Interviewer: The target is inosose dehydratase from Halobacteria.
Target sequence: MARTAIQLYTLRGIDQPLPDVLRAVGETSFDAVEFAHRVGDADLKAVVEALEETDLEVAAAHVGLDRLESEHEETTAFYAELGCTDLVVPWLDPSNFESEEAVGAVAERLNQTAAALDGRGFCLHYHNHDQEFVDCGDRTAVDELLERTDDSIGFEIDLGWANAAGGDPVDLFDRYGDRITHVHFADADSESMSCVELGEGDLDLDACVEAAHDASIEWHIYEHDEPTNPHESLLYGAQTLDSFR
Starting binder sequence: MSEFVEEAEQARTVDEIVEAIEREAPDNAELRRRARDAVEQAFEGLGDSEIDDERRQEAIEIAERFLNQ
Every complex discussed here is a computed model, and how well a design binds is inferred from those models, not measured. Step 1 makes one replacement in the starting design, which is the first parent: A38V. What happens?

Designer: It is predicted to impair binding badly, so the parent stays as it is. Ala38 sits on helix 3 of the binder, where its small side chain rests against the target's Trp91. With valine there, the model no longer settles on a way to dock the binder, so there are no new contacts to read. Valine is bulkier than alanine, and a likely reason is that this spot beside Trp91 has little room to spare.

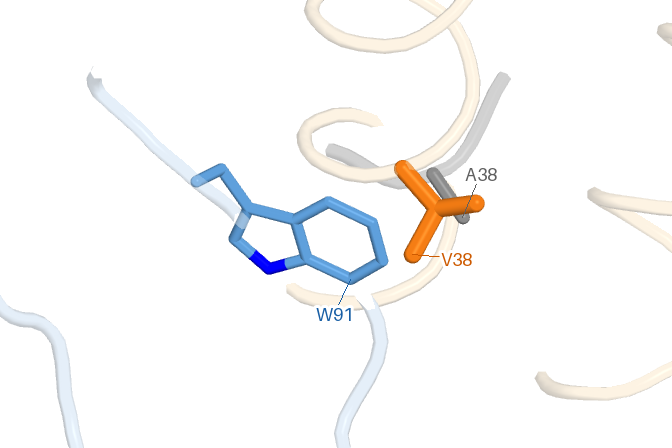
Close-up of A38V, with the old side chain gray, the new one orange and the target's Trp91 blue. Here and below, any dashes link polar atoms that lie close in one sampled model; only those that persist from model to model count as bonds in the text.

Interviewer: Step 2 makes four replacements in that same parent: R33K + R36I + A38V + F66L. How does the set fare?

Designer: It is expected to hurt binding severely, and none of it is carried forward. In the parent, Arg33 on helix 3 forms a salt bridge with the target's Asp130 and lies against Trp161. Arg36, one turn along, hydrogen-bonds to Tyr9 and pairs with Asp225 and Glu226, though it also sits near the like-charged Arg12. Phe66, on helix 4, covers Pro94. The variant has no dependable docked pose. Isoleucine cannot replace arginine's charge beside two acids, which may contribute, but A38V is also present and the set cannot be divided into separate effects.

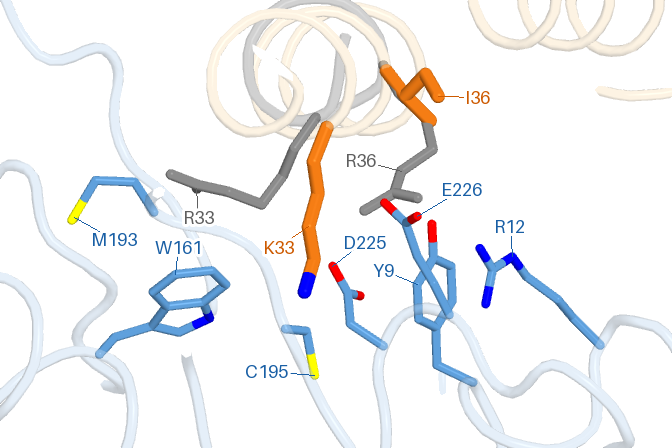
Close-up of R33K and R36I laid onto the parent's pose, with the target's Tyr9, Arg12, Trp161, Asp225 and Glu226 among the residues drawn.

Interviewer: Step 3 combines D37N + Q41L + E44K + G45A, again on the starting design. What do the predictions say?

Designer: Binding is predicted to be much weaker, and the parent is unchanged. Asp37 and Gln41 both lie on helix 3 against the target's Trp91. Glu44, in the loop that follows, touches Val63 and Arg67, and its side chain hydrogen-bonds to the backbone of Gly64. Gly45 makes only slight contact with Asp41. Once all four change, the model cannot place the binder reliably. E44K puts a positive charge near the target's positive Arg67, a plausible source of trouble, but no single replacement can be blamed.

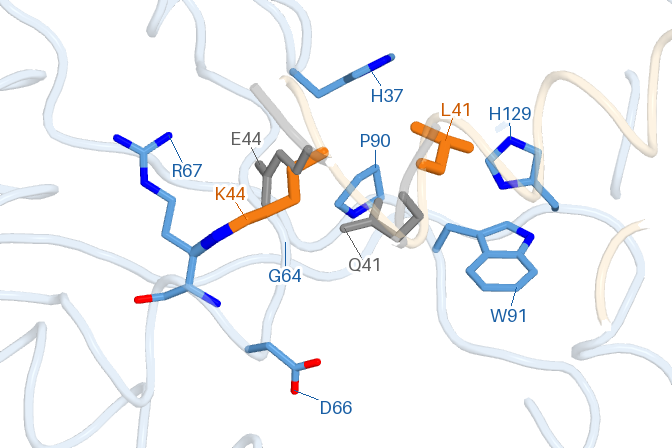
Close-up of E44K and Q41L, with the target's His37, Gly64, Arg67, Trp91 and His129 among the residues drawn.

Interviewer: Step 4 is a single replacement in the same parent, F66N. What is its effect?

Designer: A large predicted loss of binding, so Phe66 stays. This helix 4 residue gives the binder an aromatic surface against the target's Pro94. Asparagine is smaller and polar, and with it the docked arrangement is no longer predicted with any confidence. The probable reason is lost greasy contact with the proline. Because nothing else changes, the loss belongs to this replacement.

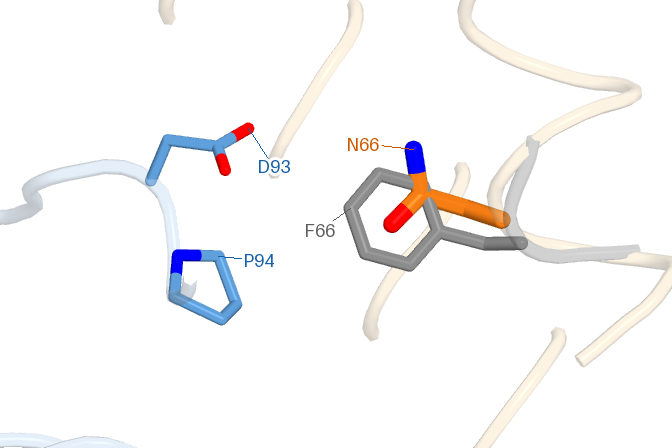
Close-up of F66N laid onto the parent's pose, with the target's Asp93 and Pro94.

Interviewer: Step 5 pairs R36H + G45K, still on the starting design. Where does that lead?

Designer: To far poorer predicted binding, and the parent holds. Arg36 is the helix 3 residue that reaches Tyr9, Asp225 and Glu226 on the target, while Gly45 is the loop residue that just brushes Asp41. The modelled complex loses its definite pose. Histidine is shorter than arginine and carries its positive charge less dependably, so it may serve the two acids less well. Lysine at 45 arrives at the same time, though, so the blame cannot be assigned.

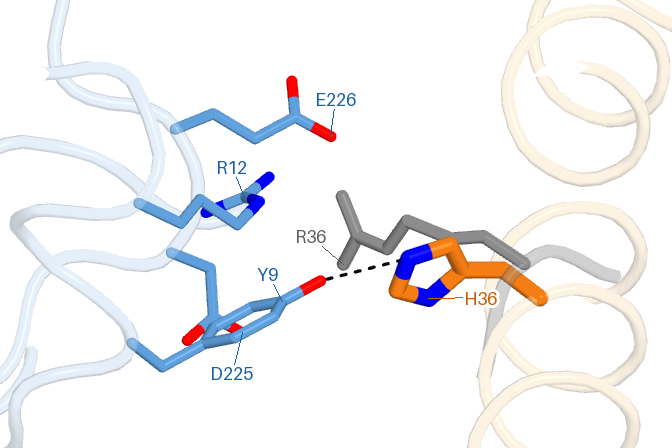
Close-up of R36H, with the target's Tyr9, Arg12, Asp225 and Glu226.

Interviewer: Step 6 makes one replacement in the same parent, R33E. What is the outcome?

Designer: Binding is expected to suffer greatly, so Arg33 is kept. In the parent it pairs with the target's Asp130 and lies against Trp161. Glutamate reverses the charge, setting acid against acid, and the model finds no trustworthy placement for the binder. Repulsion from Asp130 is the likely explanation, and here a single replacement accounts for the whole loss.

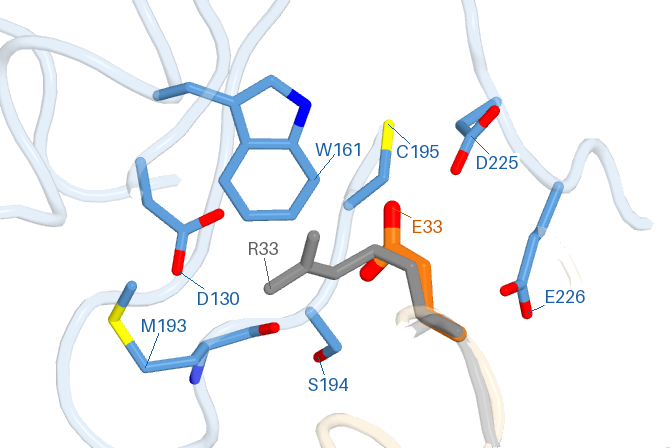
Close-up of R33E laid onto the parent's pose, with the target's Asp130, Trp161, Met193, Asp225 and Glu226 among the residues drawn.

Interviewer: Step 7 changes four positions of the starting design: E30L + R33I + R34A + F66W. How does it do?

Designer: It is predicted to impair binding by a wide margin, and the parent carries on unaltered. Glu30 touches the target's Met193 but sits close to the like-charged Asp130. Arg33 and Arg34 both form salt bridges with that same aspartate, and Phe66 covers Pro94. The variant's pose is too uncertain to interpret. Two positive charges facing Asp130 disappear together, which probably matters, but the effects of leucine at 30 and tryptophan at 66 remain hidden within the set.

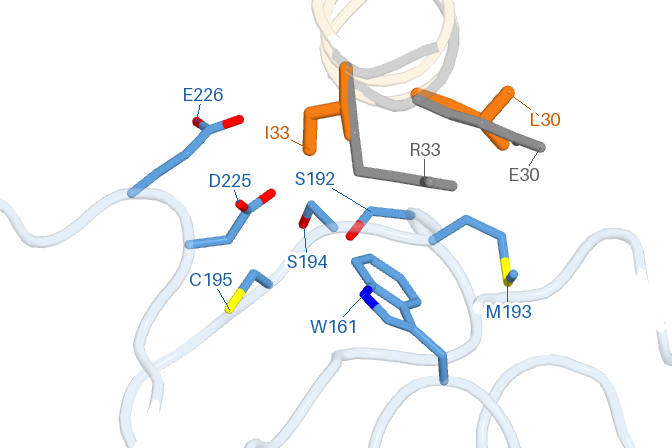
Close-up of R33I and E30L laid onto the parent's pose, with the target's Trp161, Ser192, Met193, Asp225 and Glu226 among the residues drawn.

Interviewer: Step 8 is R65K alone, in the same parent. What changes?

Designer: Predicted binding stays about level, and the parent is retained with its arginine. Residue 65 is on helix 4, where arginine forms a salt bridge with the target's Asp93. Lysine forms one too, presumably because it also carries a positive charge. Elsewhere, the binder's Glu44 picks up a contact with His37, with no clear benefit.

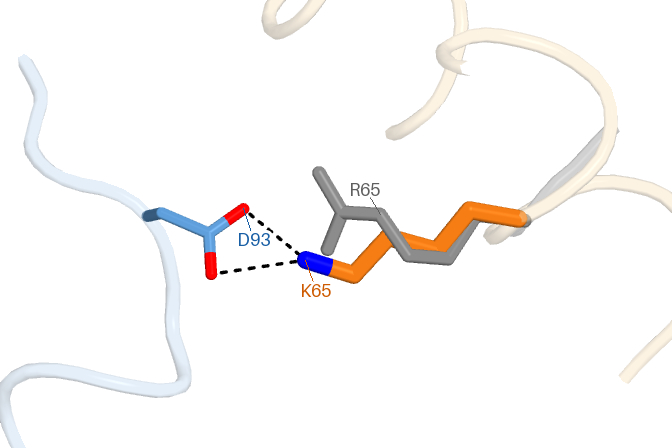
Close-up of R65K, with the target's Asp93.

Interviewer: Step 9 replaces one residue of that parent, R34W. What is predicted?

Designer: A steep drop in binding, so the parent keeps Arg34. This helix 3 residue forms a salt bridge with the target's Asp130. Tryptophan is large and uncharged, and the model loses its grip on how the two proteins fit together. Either the bulk or the missing charge could be responsible, and without a reliable pose the contacts cannot decide between them.

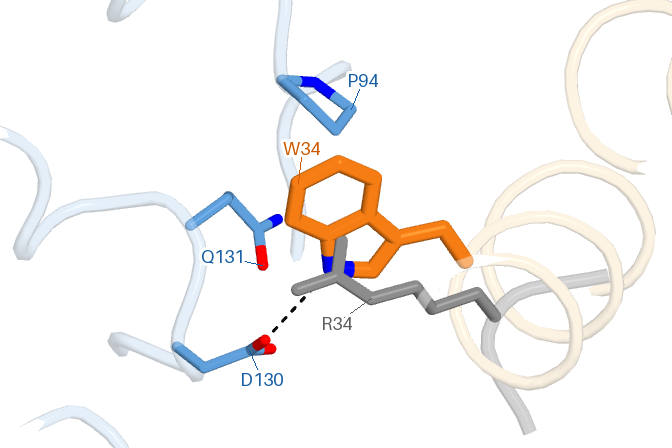
Close-up of R34W, with the target's Pro94, Asp130 and Gln131.

Interviewer: Step 10 brings R34Q + A38L + R65E + F66Q together on the starting design. What comes of it?

Designer: Much worse predicted binding, and all four are dropped. The parent loses its Arg34 pairing with the target's Asp130, its small Ala38 beside Trp91, its Arg65 pairing with Asp93 and its Phe66 cover over Pro94. No believable docked arrangement emerges. R65E places an acid opposite Asp93, an unfavorable match in itself, but the shared result does not show how much each replacement costs.

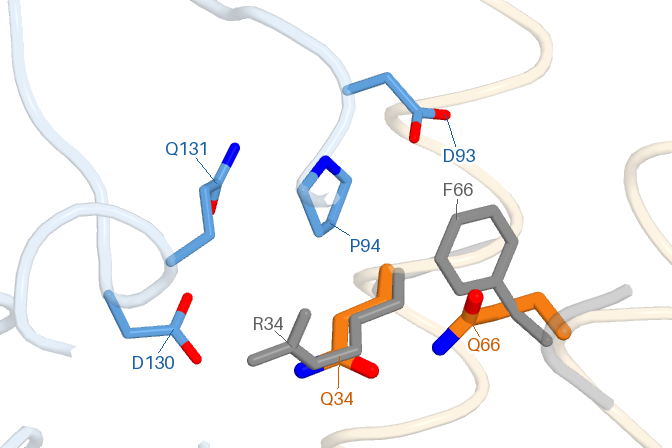
Close-up of R34Q and F66Q laid onto the parent's pose, with the target's Asp93, Pro94, Asp130 and Gln131.

Interviewer: Step 11 joins two replacements, D37Y + Q41N, on the starting design. What do they do?

Designer: The pair is predicted to improve binding, and both replacements enter the parent. Asp37 touches only the target's Trp91. Tyr37 keeps that contact, adds His129 and Asp225, and hydrogen-bonds to Asp225. Asn41 still rests against Trp91, as Gln41 did, and the binder's Asp15, on helix 2, gains a salt bridge with the target's Arg38. A larger aromatic side chain with a polar hydroxyl plausibly explains the wider contact at 37, though the gain formally belongs to the pair.

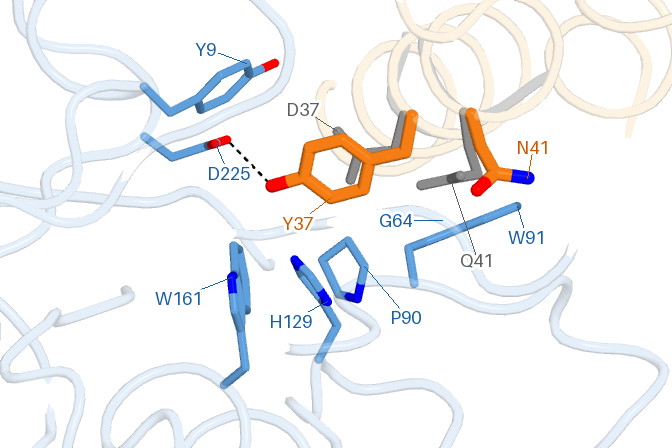
Close-up of D37Y and Q41N, with the target's Tyr9, Trp91, His129 and Asp225 among the residues drawn.

Interviewer: Step 12 starts from this new parent, with Tyr37 and Asn41, and makes one replacement: E30Q. What follows?

Designer: It is expected to help, and Gln30 joins the parent. Glu30, on helix 3, touches the target's Met193 but places its negative charge near Asp130. Glutamine is neutral and hydrogen-bonds to Asp130 instead, so relief of that repulsion is the likely reason. Other binder residues gain contacts as well: Arg33 hydrogen-bonds to the backbone of Met193, Arg34 reaches Pro94, and Tyr37 reaches Tyr9.

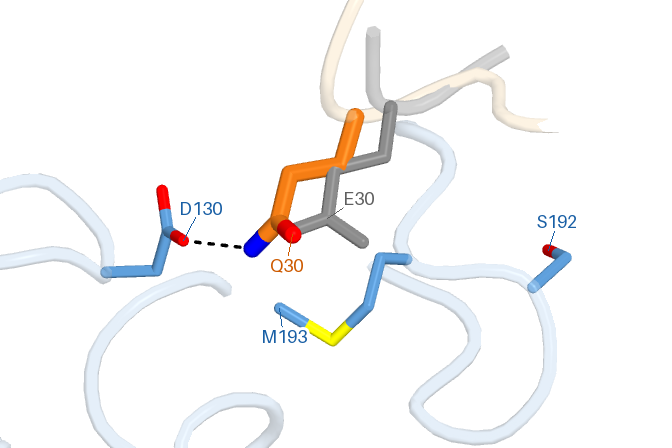
Close-up of E30Q, with the target's Asp130, Ser192 and Met193.

Interviewer: Step 13 adds four replacements to the parent that now holds Gln30: N28P + R34Y + D48S + S49K. What is the verdict?

Designer: Binding is predicted to improve again, and all four are carried forward. Arg34 touches the target's Pro94 and pairs with Asp130. Tyr34 gives up the charge but contacts Trp91, Pro94 and Asp130, and hydrogen-bonds to Asp130. Asp48, a loop residue near the like-charged Asp41, becomes a neutral serine that makes only slight contact. Positions 28 and 49, also in loops, have no lasting contact before or after. Arg36 gains contact with Glu226, while Arg33 loses its hydrogen bond to Met193 and Asn41 its contact with Trp91. Tyrosine's aromatic ring and hydroxyl may suit this spot, but the improvement belongs to the set.

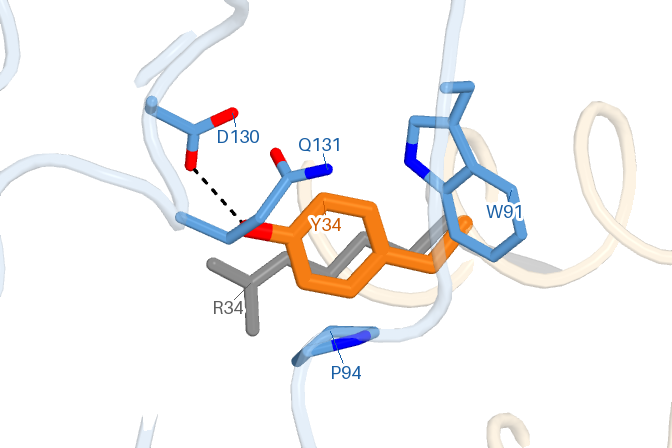
Close-up of R34Y, with the target's Trp91, Pro94, Asp130 and Gln131.

Interviewer: Step 14 tries E9R + R55Q on the parent with those four included. What is the effect?

Designer: No real change in predicted binding, so neither is adopted. Residue 9 is on helix 1 and residue 55 on helix 4, and neither meets the target consistently in either version. Gly45 and Ser48 gain hydrogen bonds to His37 and Asp41, while Glu44 loses its contact with Arg67. These shifts bring no clear net gain.

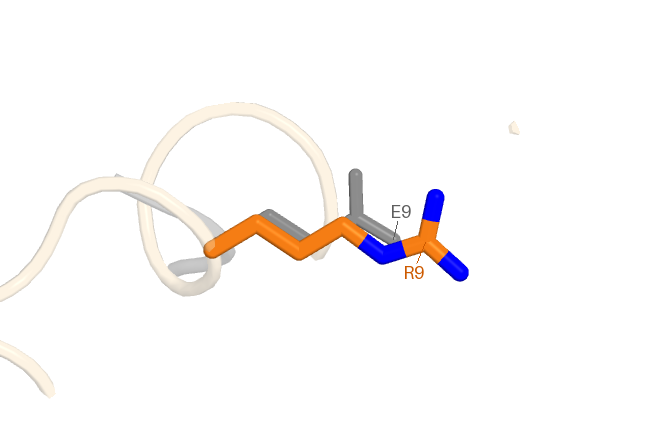
Close-up of E9R, with no target residue near enough to be drawn.

Interviewer: Step 15 makes a single loop replacement in the same parent, E50P. How does it compare?

Designer: It is predicted to bind about as well as the parent, which remains in place. Neither glutamate nor proline at 50 has a lasting contact with the target. The backbone of Ser48 gains a hydrogen bond to Asp41, without a visible payoff.

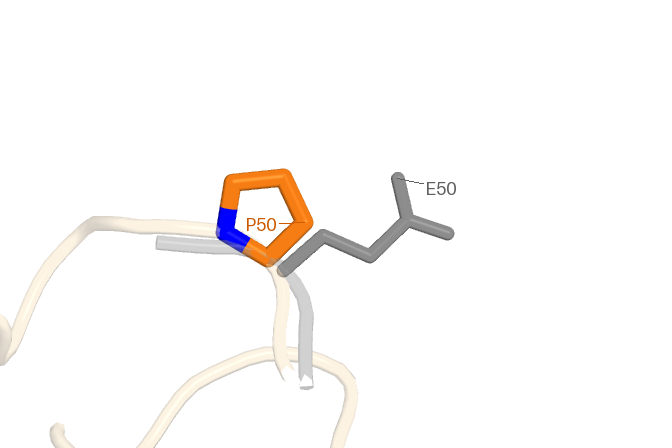
Close-up of E50P, with no target residue near enough to be drawn.

Interviewer: Step 16 puts R55Q + E64L into that parent. What results?

Designer: Predicted binding is essentially unchanged, and the parent stands. Both positions are on helix 4, away from any steady contact with the target. Elsewhere the backbones of Gly45 and Ser48 gain hydrogen bonds to His37 and Asp41, but Glu22 trades its salt bridge with Arg12 for a place near the like-charged Glu226, and Gln30 loses its hydrogen bond to Asp130. The contacts do not show why the balance comes out even.

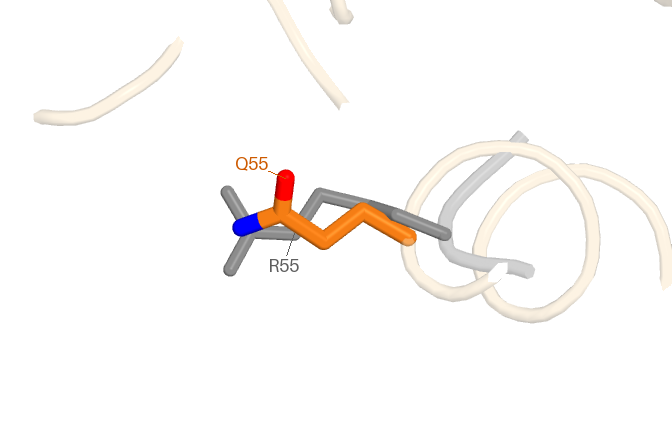
Close-up of R55Q, with no target residue near enough to be drawn.

Interviewer: Which design ends up as the overall best?

Designer: The parent from step 13, which carries D37Y + Q41N + E30Q + N28P + R34Y + D48S + S49K. It is predicted to bind far better than the starting design, with a confidently modelled interface.
Final binder sequence: MSEFVEEAEQARTVDEIVEAIEREAPDPAQLRRYARYAVENAFEGLGSKEIDDERRQEAIEIAERFLNQ

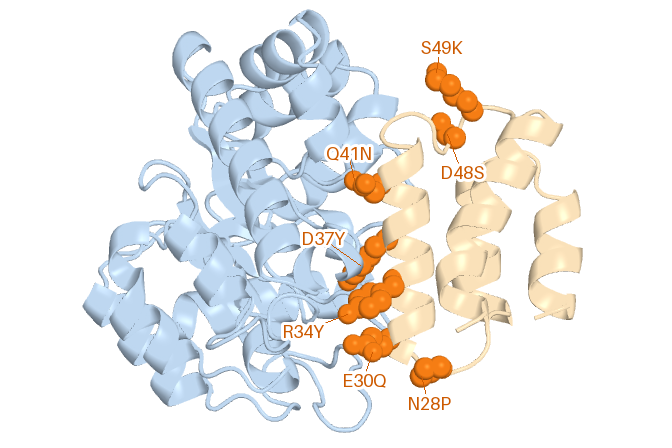
The whole final complex, with the target pale blue, the binder pale orange and the side chains that differ from the start shown as orange spheres.

Interviewer: What does this target want from a binder?

Designer: The predictions favor a helix 3 that answers the target's acids without adding more. Position 33 needs a positive side chain for Asp130: glutamate alone is predicted to be very damaging, and the sets with lysine or isoleucine also fail. Arg36 serves Asp225 and Glu226, though its replacements are tested only in company. At 30, neutral glutamine is favored over glutamate near Asp130.

Aromatic side chains suit two more places. Tyrosine at 37 and at 34 combines ring contact with a hydrogen bond to an acid, although each arrives alongside other replacements. Tryptophan at 34 does badly in the original parent, so an aromatic ring alone is no guarantee. Position 38 should stay small beside Trp91, since valine by itself is predicted to cost a great deal.

On helix 4, Phe66 should keep covering Pro94. Asparagine alone is heavily penalized, and no set that changes this residue succeeds. Position 65 needs a positive charge for Asp93, and lysine appears to serve about as well as arginine. In the loop, Glu44 is worth keeping near Arg67 and Gly64, though the evidence comes from one mixed set.

What to avoid is an acid facing Asp130 or Asp93, extra bulk at 38, and loss of the aromatic surface at 66. Replacements tried at 9, 50, 55 and 64, away from the interface, leave predicted binding roughly where it was.